The starting design was a 120-residue nanobody modelled against L-idonate 5-dehydrogenase from Micrococcaceae, whose sequence here may represent one domain of the protein.

Target sequence: MERRSLNRPVLEKYLREHALASQMCLRYLGAVCHQWRNTDLGPELAKMYEQVRDDHNDLRAIMGRLGFEEISGCRVRIGNKCLSDRFSTIKMGIPPTMAGTQMQLDAVCGLLSSKLAMWNTLLSLVTSEERLNPVELISLAERGQWQIDRVHSLSSQMRPEQFTYTRR

Starting nanobody: QVQLQESGGGLVQAGGSLRLSCAASGRTDSLDLMAWFRQTPGKEREFVAAIDLSDDSTLYADSVKGRLTISRGNAKNTVSLQMNVLKPDDTAVYYCAALELSFNSISVYWGQGTQVTVSS

Co-folded model of the target and the binder:
Amino acid sequence: MERRSLNRPVLEKYLREHALASQMCLRYLGAVCHQWRNTDLGPELAKMYEQVRDDHNDLRAIMGRLGFEEISGCRVRIGNKCLSDRFSTIKMGIPPTMAGTQMQLDAVCGLLSSKLAMWNTLLSLVTSEERLNPVELISLAERGQWQIDRVHSLSSQMRPEQFTYTRR
Amino acid sequence: QVQLQESGGGLVQAGGSLRLSCAASGRTDSLDLMAWFRQTPGKEREFVAAIDLSDDSTLYADSVKGRLTISRGNAKNTVSLQMNVLKPDDTAVYYCAALELSFNSISVYWGQGTQVTVSS
Repeated sequence: MERRSLNRPVLEKYLREHALASQMCLRYLGAVCHQWRNTDLGPELAKMYEQVRDDHNDLRAIMGRLGFEEISGCRVRIGNKCLSDRFSTIKMGIPPTMAGTQMQLDAVCGLLSSKLAMWNTLLSLVTSEERLNPVELISLAERGQWQIDRVHSLSSQMRPEQFTYTRR
Repeated sequence: QVQLQESGGGLVQAGGSLRLSCAASGRTDSLDLMAWFRQTPGKEREFVAAIDLSDDSTLYADSVKGRLTISRGNAKNTVSLQMNVLKPDDTAVYYCAALELSFNSISVYWGQGTQVTVSS
């Protein structure tokens, strides 16, 4: 009577939308990592990519524990590609690898902020859904905050290299 | 800018009871959750119980269900942990936590901890 019931269809849609956003974040960050791989920032960018990828996998694991598994197998197969994956990619707009570095970083920052909002939304639901683990979610949210702060710092360091030059 | 102060820890015999209290002060208007964690030496901090400050709904770790009860205290942004039928395994430093959740940030505030020792 005092405990609110979880609206599972709404939560499932919300998390699926964030899973797609997380994939796009990895594509933008991956493009930055590739472009800057031979710089002194390369190793740090690679570490951040791995951490964000781990967060994506953690999100998928959380969705699995909630019973929101993706449908295994492809509904329609053409060669080695699934049509539903292609449709999702098409809806995301301009491919990340065609954007310039600062636009890629701006997109990453926005998508990381959206991810933190998702972790906080899940944290706010821990008393309504026992399958949500508060220790795990606090760790994910704190890591997400660190990622946002770090992208801001990296962006600060990388802007002069992109937009200015040294006069002699 | 939130300070947490725990109280009520101490030594108790197995089967006994204790009541812990945590008072939040400072800029507390935006706190979303308050919780209790515990830590024994050499182990990671373990979740005990949480309460949602908006509707008083609660969550408990399986290891404490039926024995420990989190509730609002008399003062605003005060929570209590009633601990009954205590076991030696409940011996730990108990920490209060408060969570502030916003669109683009998380703040986790921790108290200094209060020792609970359950003797057999």

Structures were predicted, and computation rather than experiment decided whether each mutation strengthened binding, weakened it or left it unchanged. Residues are numbered sequentially along each chain, without an antibody numbering scheme.

The nanobody sat against a mostly helical surface. In CDR3, L99 lay against target L123 and I138, L101 against N120, L123 and S124, and I106 against A141 and E142. F103 rested on target A117, and the two shared a backbone hydrogen bond. Further backbone hydrogen bonds ran from S102 and S105 to target N120, and from I106 to target Q145.

In CDR2, S57 hydrogen-bonded to target T127, the T58 backbone bonded to R3, and L59 covered V126, T127, E130 and P134. From the framework, F47 met target P134 and K65 formed a salt bridge with E130. Each mutant was built from and compared with the reference, meaning the best design up to that point, initially this one.

The first mutant, L101V+S102K, showed a large decrease in predicted affinity. It could not be placed reliably on the target, so there were no new contacts to inspect. Valine is shorter than leucine and may have failed to reach across target N120, L123 and S124, while lysine put a long, charged side chain where the backbone had bonded to N120. Either could have been responsible.

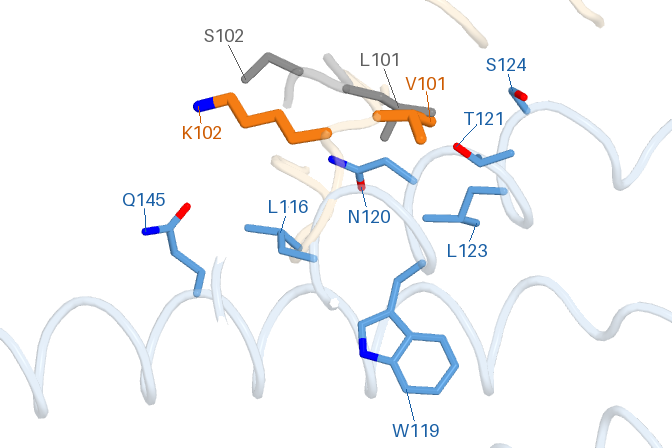
L101V+S102K laid onto the reference pose near target N120, L123 and S124, with old side chains in gray, new ones in orange and target residues in blue. Throughout, dashed lines are the polar contacts of just the one model drawn; the discussion ignores those that don't recur across predictions.

With S102G+V108M, predicted affinity decreased. Glycine kept the backbone hydrogen bond to target N120, which needs no side chain. V108 had only grazed target I138 and E142, whereas the longer methionine settled against I138. These contacts did not explain the loss, and the pairing left its source open.

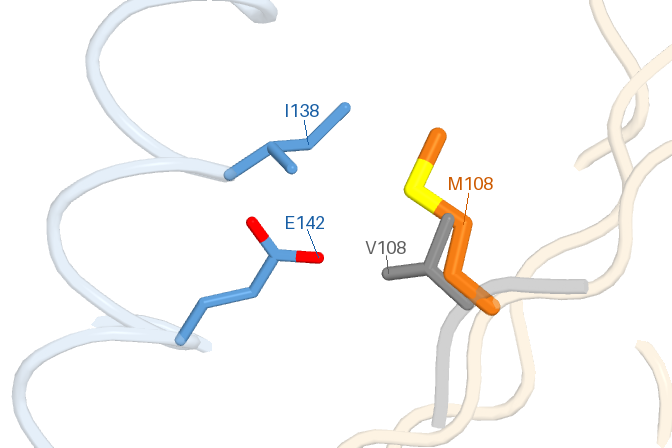
V108M beside target I138 and E142.

S57P+L101V lowered predicted affinity sharply. The model found no dependable binding arrangement. Proline has neither a hydroxyl nor a backbone NH, so it was poorly equipped to replace the hydrogen bond from S57 to target T127. L101V had now appeared in two unsuccessful mutants, which cast suspicion on it without isolating its effect.

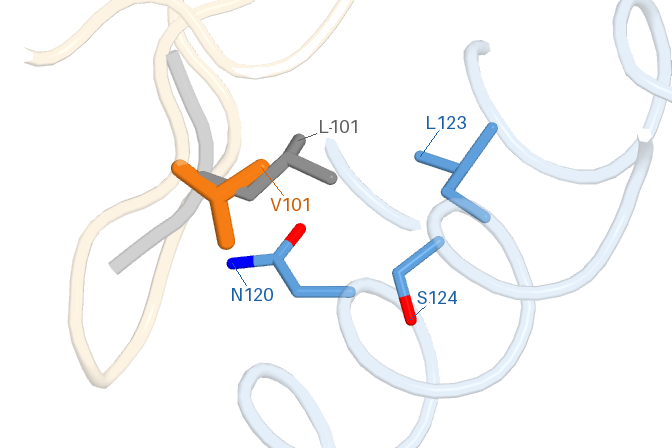
L101V laid onto the reference pose, with target N120, L123 and S124.

Predicted affinity also fell steeply for F103M+V108T. Again the position of the nanobody was uncertain. Methionine replaced the ring that had rested on target A117, and threonine brought a hydroxyl to a position near the nonpolar target I138. Without a trustworthy structure, neither could be singled out.

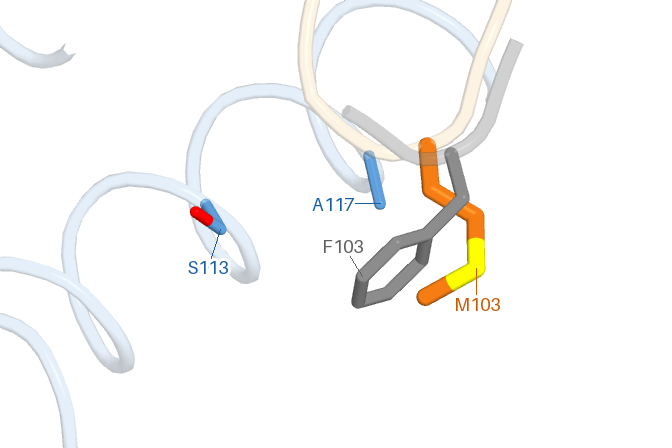
F103M laid onto the reference pose, with target S113 and A117.

F103A+I106F increased predicted affinity. A103 gave up the backbone hydrogen bond to target A117 and only brushed that residue and S113. Meanwhile F106 retained the isoleucine's contacts with target A141, E142 and Q145 and extended to L116, L123 and I138. A broad, nonpolar ring suits such a cluster of aliphatic side chains, so better filling there is a plausible explanation, although the mutations were not tested separately. This mutant became the reference.

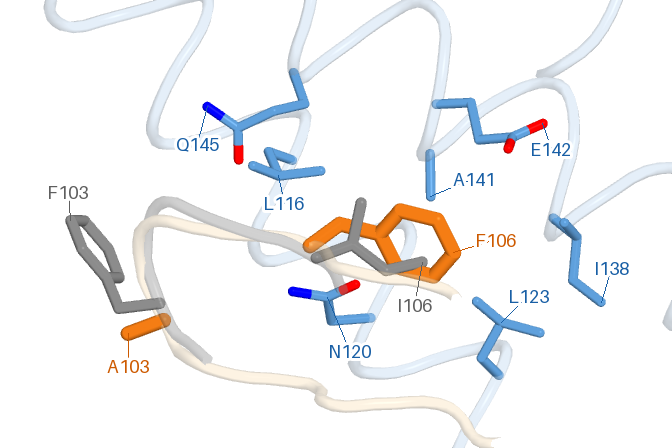
I106F and F103A, with target L116, L123, I138, A141, E142 and Q145.

L59T+V108I brought an increase in predicted affinity. The smaller T59 stayed against target V126 and T127 but let go of P134. At position 108, valine had been touching the charged target E142, and isoleucine lay against I138 instead, a closer chemical match. Elsewhere, framework F37 lost a contact with target V135. The gain may therefore have reflected quality of fit more than extent of contact. Both mutations were carried into the new reference.

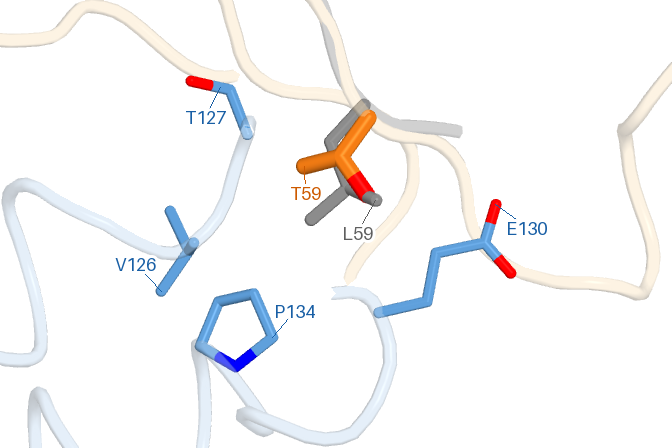
L59T beside target V126, T127, E130 and P134.

For M34T+A103V, predicted affinity was essentially unchanged. Position 34, in CDR1, made no lasting contact with the target as either residue. A103 had by now drifted out of steady contact, and valine only skimmed target S113 and A117. Such peripheral changes plausibly had little to add or take away, and the reference was retained.

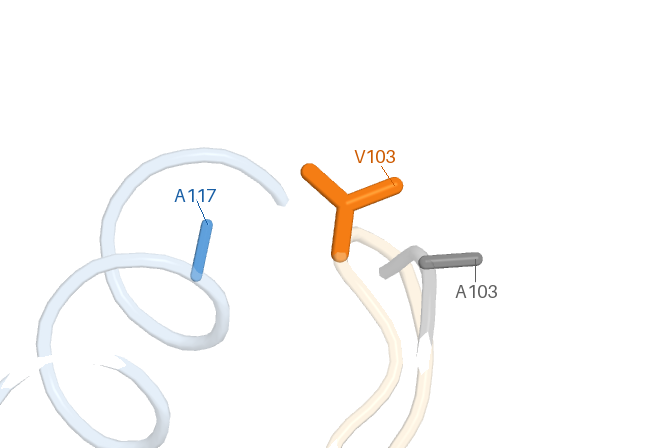
A103V beside target A117.

L99W+L101S decreased predicted affinity. Tryptophan reached the same target residues as leucine had, L123 and I138. The small, polar S101 kept contact with target N120 but lost L123 and S124. Uncovering that stretch of helix was a likely cost, though the bulk of tryptophan may also have mattered.

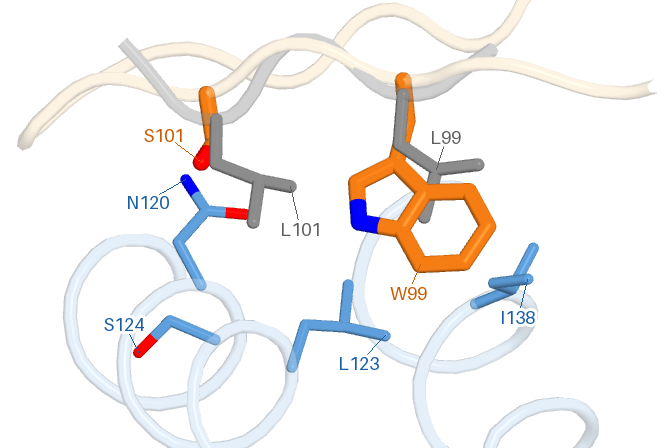
L99W+L101S, with target N120, L123, S124 and I138.

A large decrease in predicted affinity followed L33I+L101F. Position 33 remained at the fringe of target L123 and V126, and F101 met N120, L123 and S124 just as leucine had. Farther away, a salt bridge that binder D55 made with target R4 in the reference disappeared. The rigid ring might have shifted the nanobody's seating, but the local contacts did not account for so large a drop.

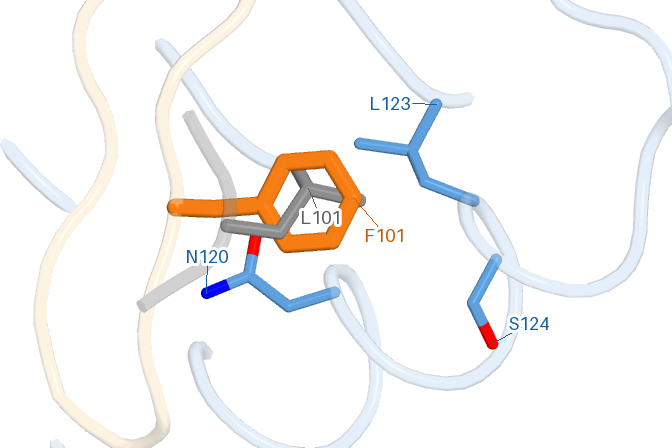
L101F against target N120, L123 and S124.

L33K+S105V caused predicted affinity to drop substantially. No reliable complex emerged. Lysine introduced a charge beside the nonpolar target L123 and V126, where burying it would be costly. S105 had bonded to target N120 through its backbone, and the branched valine could have disturbed the loop shape that this required. Both explanations remained conjecture.

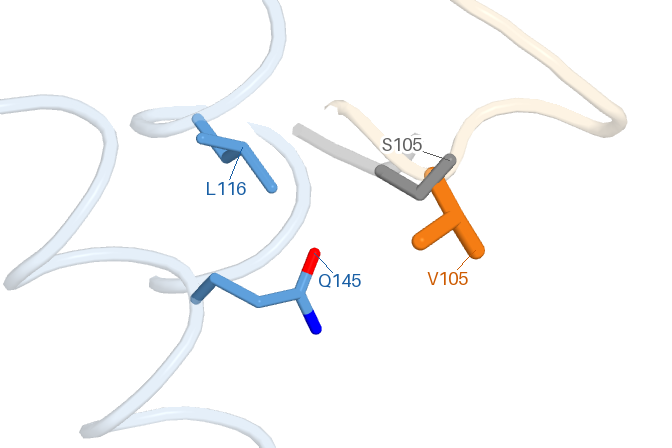
S105V laid onto the reference pose, with target L116 and Q145.

The single mutation L101N greatly decreased predicted affinity. The nanobody no longer had a well-defined place on the target, and this time the cause could be assigned to one position. Asparagine is close to leucine in size and shape but ends in a polar amide. The inference was that the surface formed by target N120, L123 and S124 needed a nonpolar partner, even though it is partly polar itself.

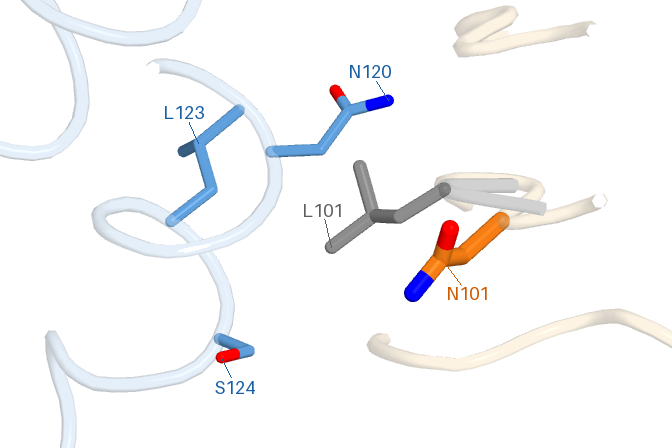
L101N laid onto the reference pose, with target N120, L123 and S124.

With D55F+F106Y, predicted affinity fell a long way. F55 still lay against target R4 but, being uncharged, could not preserve the salt bridge. Y106 kept most of the phenylalanine's contacts, including the backbone bond to target Q145, yet lost I138, perhaps because the added hydroxyl displaced the ring. Either loss, or both, could have driven the result.

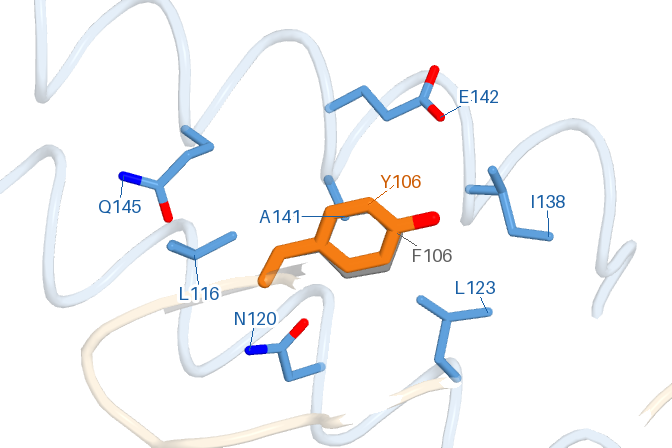
F106Y among target L116, L123, I138, A141, E142 and Q145.

S102G on its own increased predicted affinity. In the current reference S102 had no persistent target contact, and glycine restored the backbone hydrogen bond to target N120, probably because its flexibility let the loop turn toward the helix. The mutant became the reference. Its earlier showing alongside V108M might have been due to the methionine, but the surrounding sequence had also changed since then.

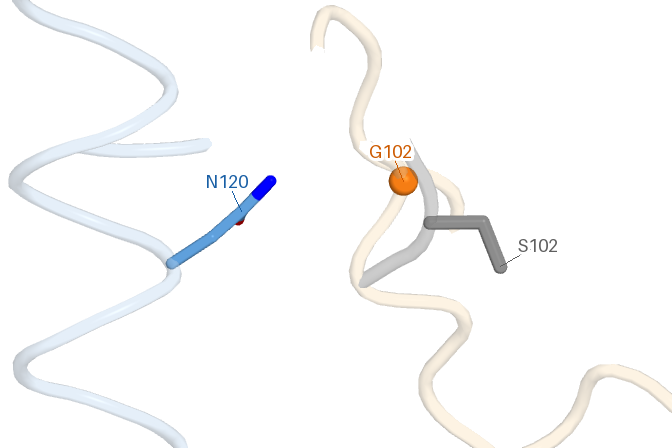
S102G beside target N120.

L99F produced a large decrease in predicted affinity. Leucine had spanned target L123 and I138, whereas phenylalanine held only I138, and a new contact between binder D55 and target R4 did not compensate. Since both side chains are nonpolar, the problem was probably shape. Size alone was an incomplete explanation, because the larger tryptophan had earlier reached both target residues.

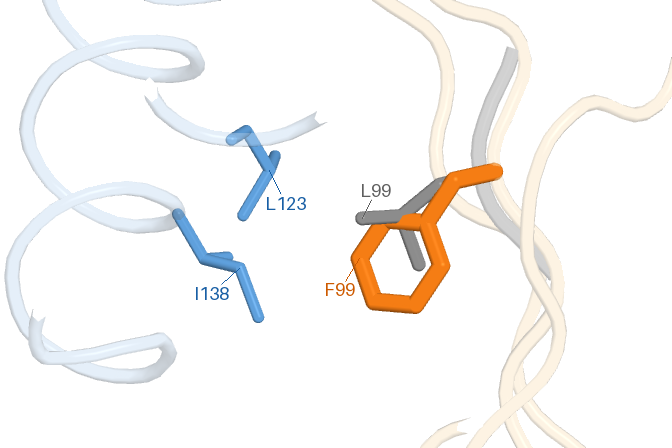
L99F beside target L123 and I138.

Predicted affinity decreased with L99I+F106M. I99 also kept target I138 and lost L123. M106 picked up target N120 and stayed near I138, A141 and E142, but gave up L116, L123 and the backbone bond to Q145. Binder I108 additionally lost a contact that it made with target E142 in the reference. Both mutated positions had withdrawn from L123, suggesting that coverage of this leucine mattered.

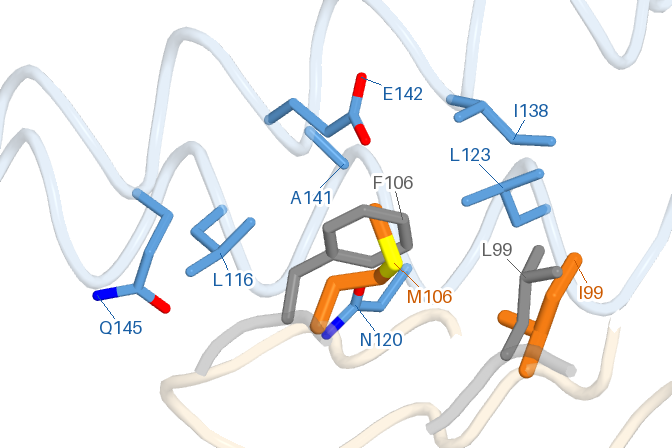
L99I+F106M, with target L116, N120, L123, I138, A141, E142 and Q145.

L99F+L101F markedly lowered predicted affinity. F99 again touched target I138 without L123, while F101 retained N120, L123 and S124. Because L99F alone had already caused a large decrease, this mutant offered no independent verdict on L101F.

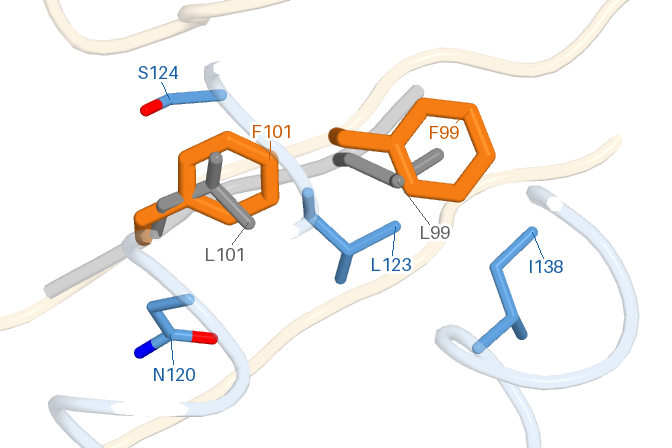
L99F+L101F, with target N120, L123, S124 and I138.

The best design overall was thus L59T+S102G+F103A+I106F+V108I. Its predicted affinity was far higher than that of the starting nanobody, and its interface was modelled with confidence.

Final nanobody: QVQLQESGGGLVQAGGSLRLSCAASGRTDSLDLMAWFRQTPGKEREFVAAIDLSDDSTTYADSVKGRLTISRGNAKNTVSLQMNVLKPDDTAVYYCAALELGANSFSIYWGQGTQVTVSS

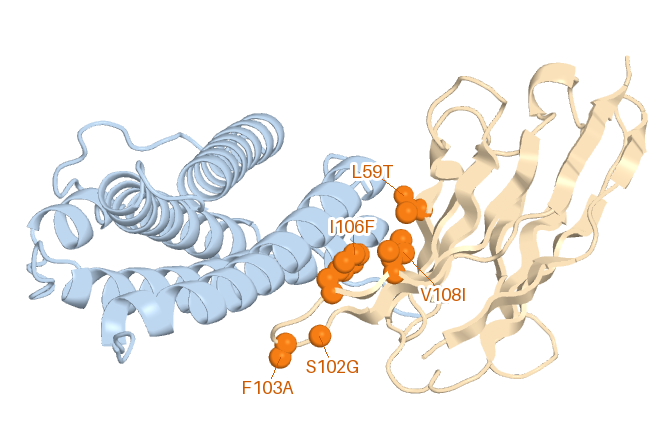
The whole final complex, with the target in pale blue, the nanobody in pale orange and side chains that differ from the start as orange spheres.

Taken together, the predictions favored a binder that covered target L123 and I138 with closely fitted nonpolar side chains from CDR3. That meant leucine at 99 to span them, leucine at 101 along N120, L123 and S124, and phenylalanine at 106 reaching from L116 to E142. Isoleucine at 108 and framework F37 added cover over target I138. Glycine at 102 and serine at 105 bonded to target N120 through their backbones, as F106 did to Q145. The neighboring patch was held by S57 and T59 around target V126 and T127, F47 on P134, and the salt bridge from K65 to E130. Positions 34 and 103 appeared to contribute little directly.

The clearest things to avoid, each tested alone, were the polar asparagine at 101 and phenylalanine at 99. Paired mutations argued more tentatively against other replacements of those leucines, tyrosine or methionine at 106, proline at 57, lysine at 33 or 102, valine at 105, methionine or threonine at 108, and removing the charge at 55. The predictions favored nonpolar side chains of the right shape, held on a loop free to make its backbone hydrogen bonds, over simply adding bulk.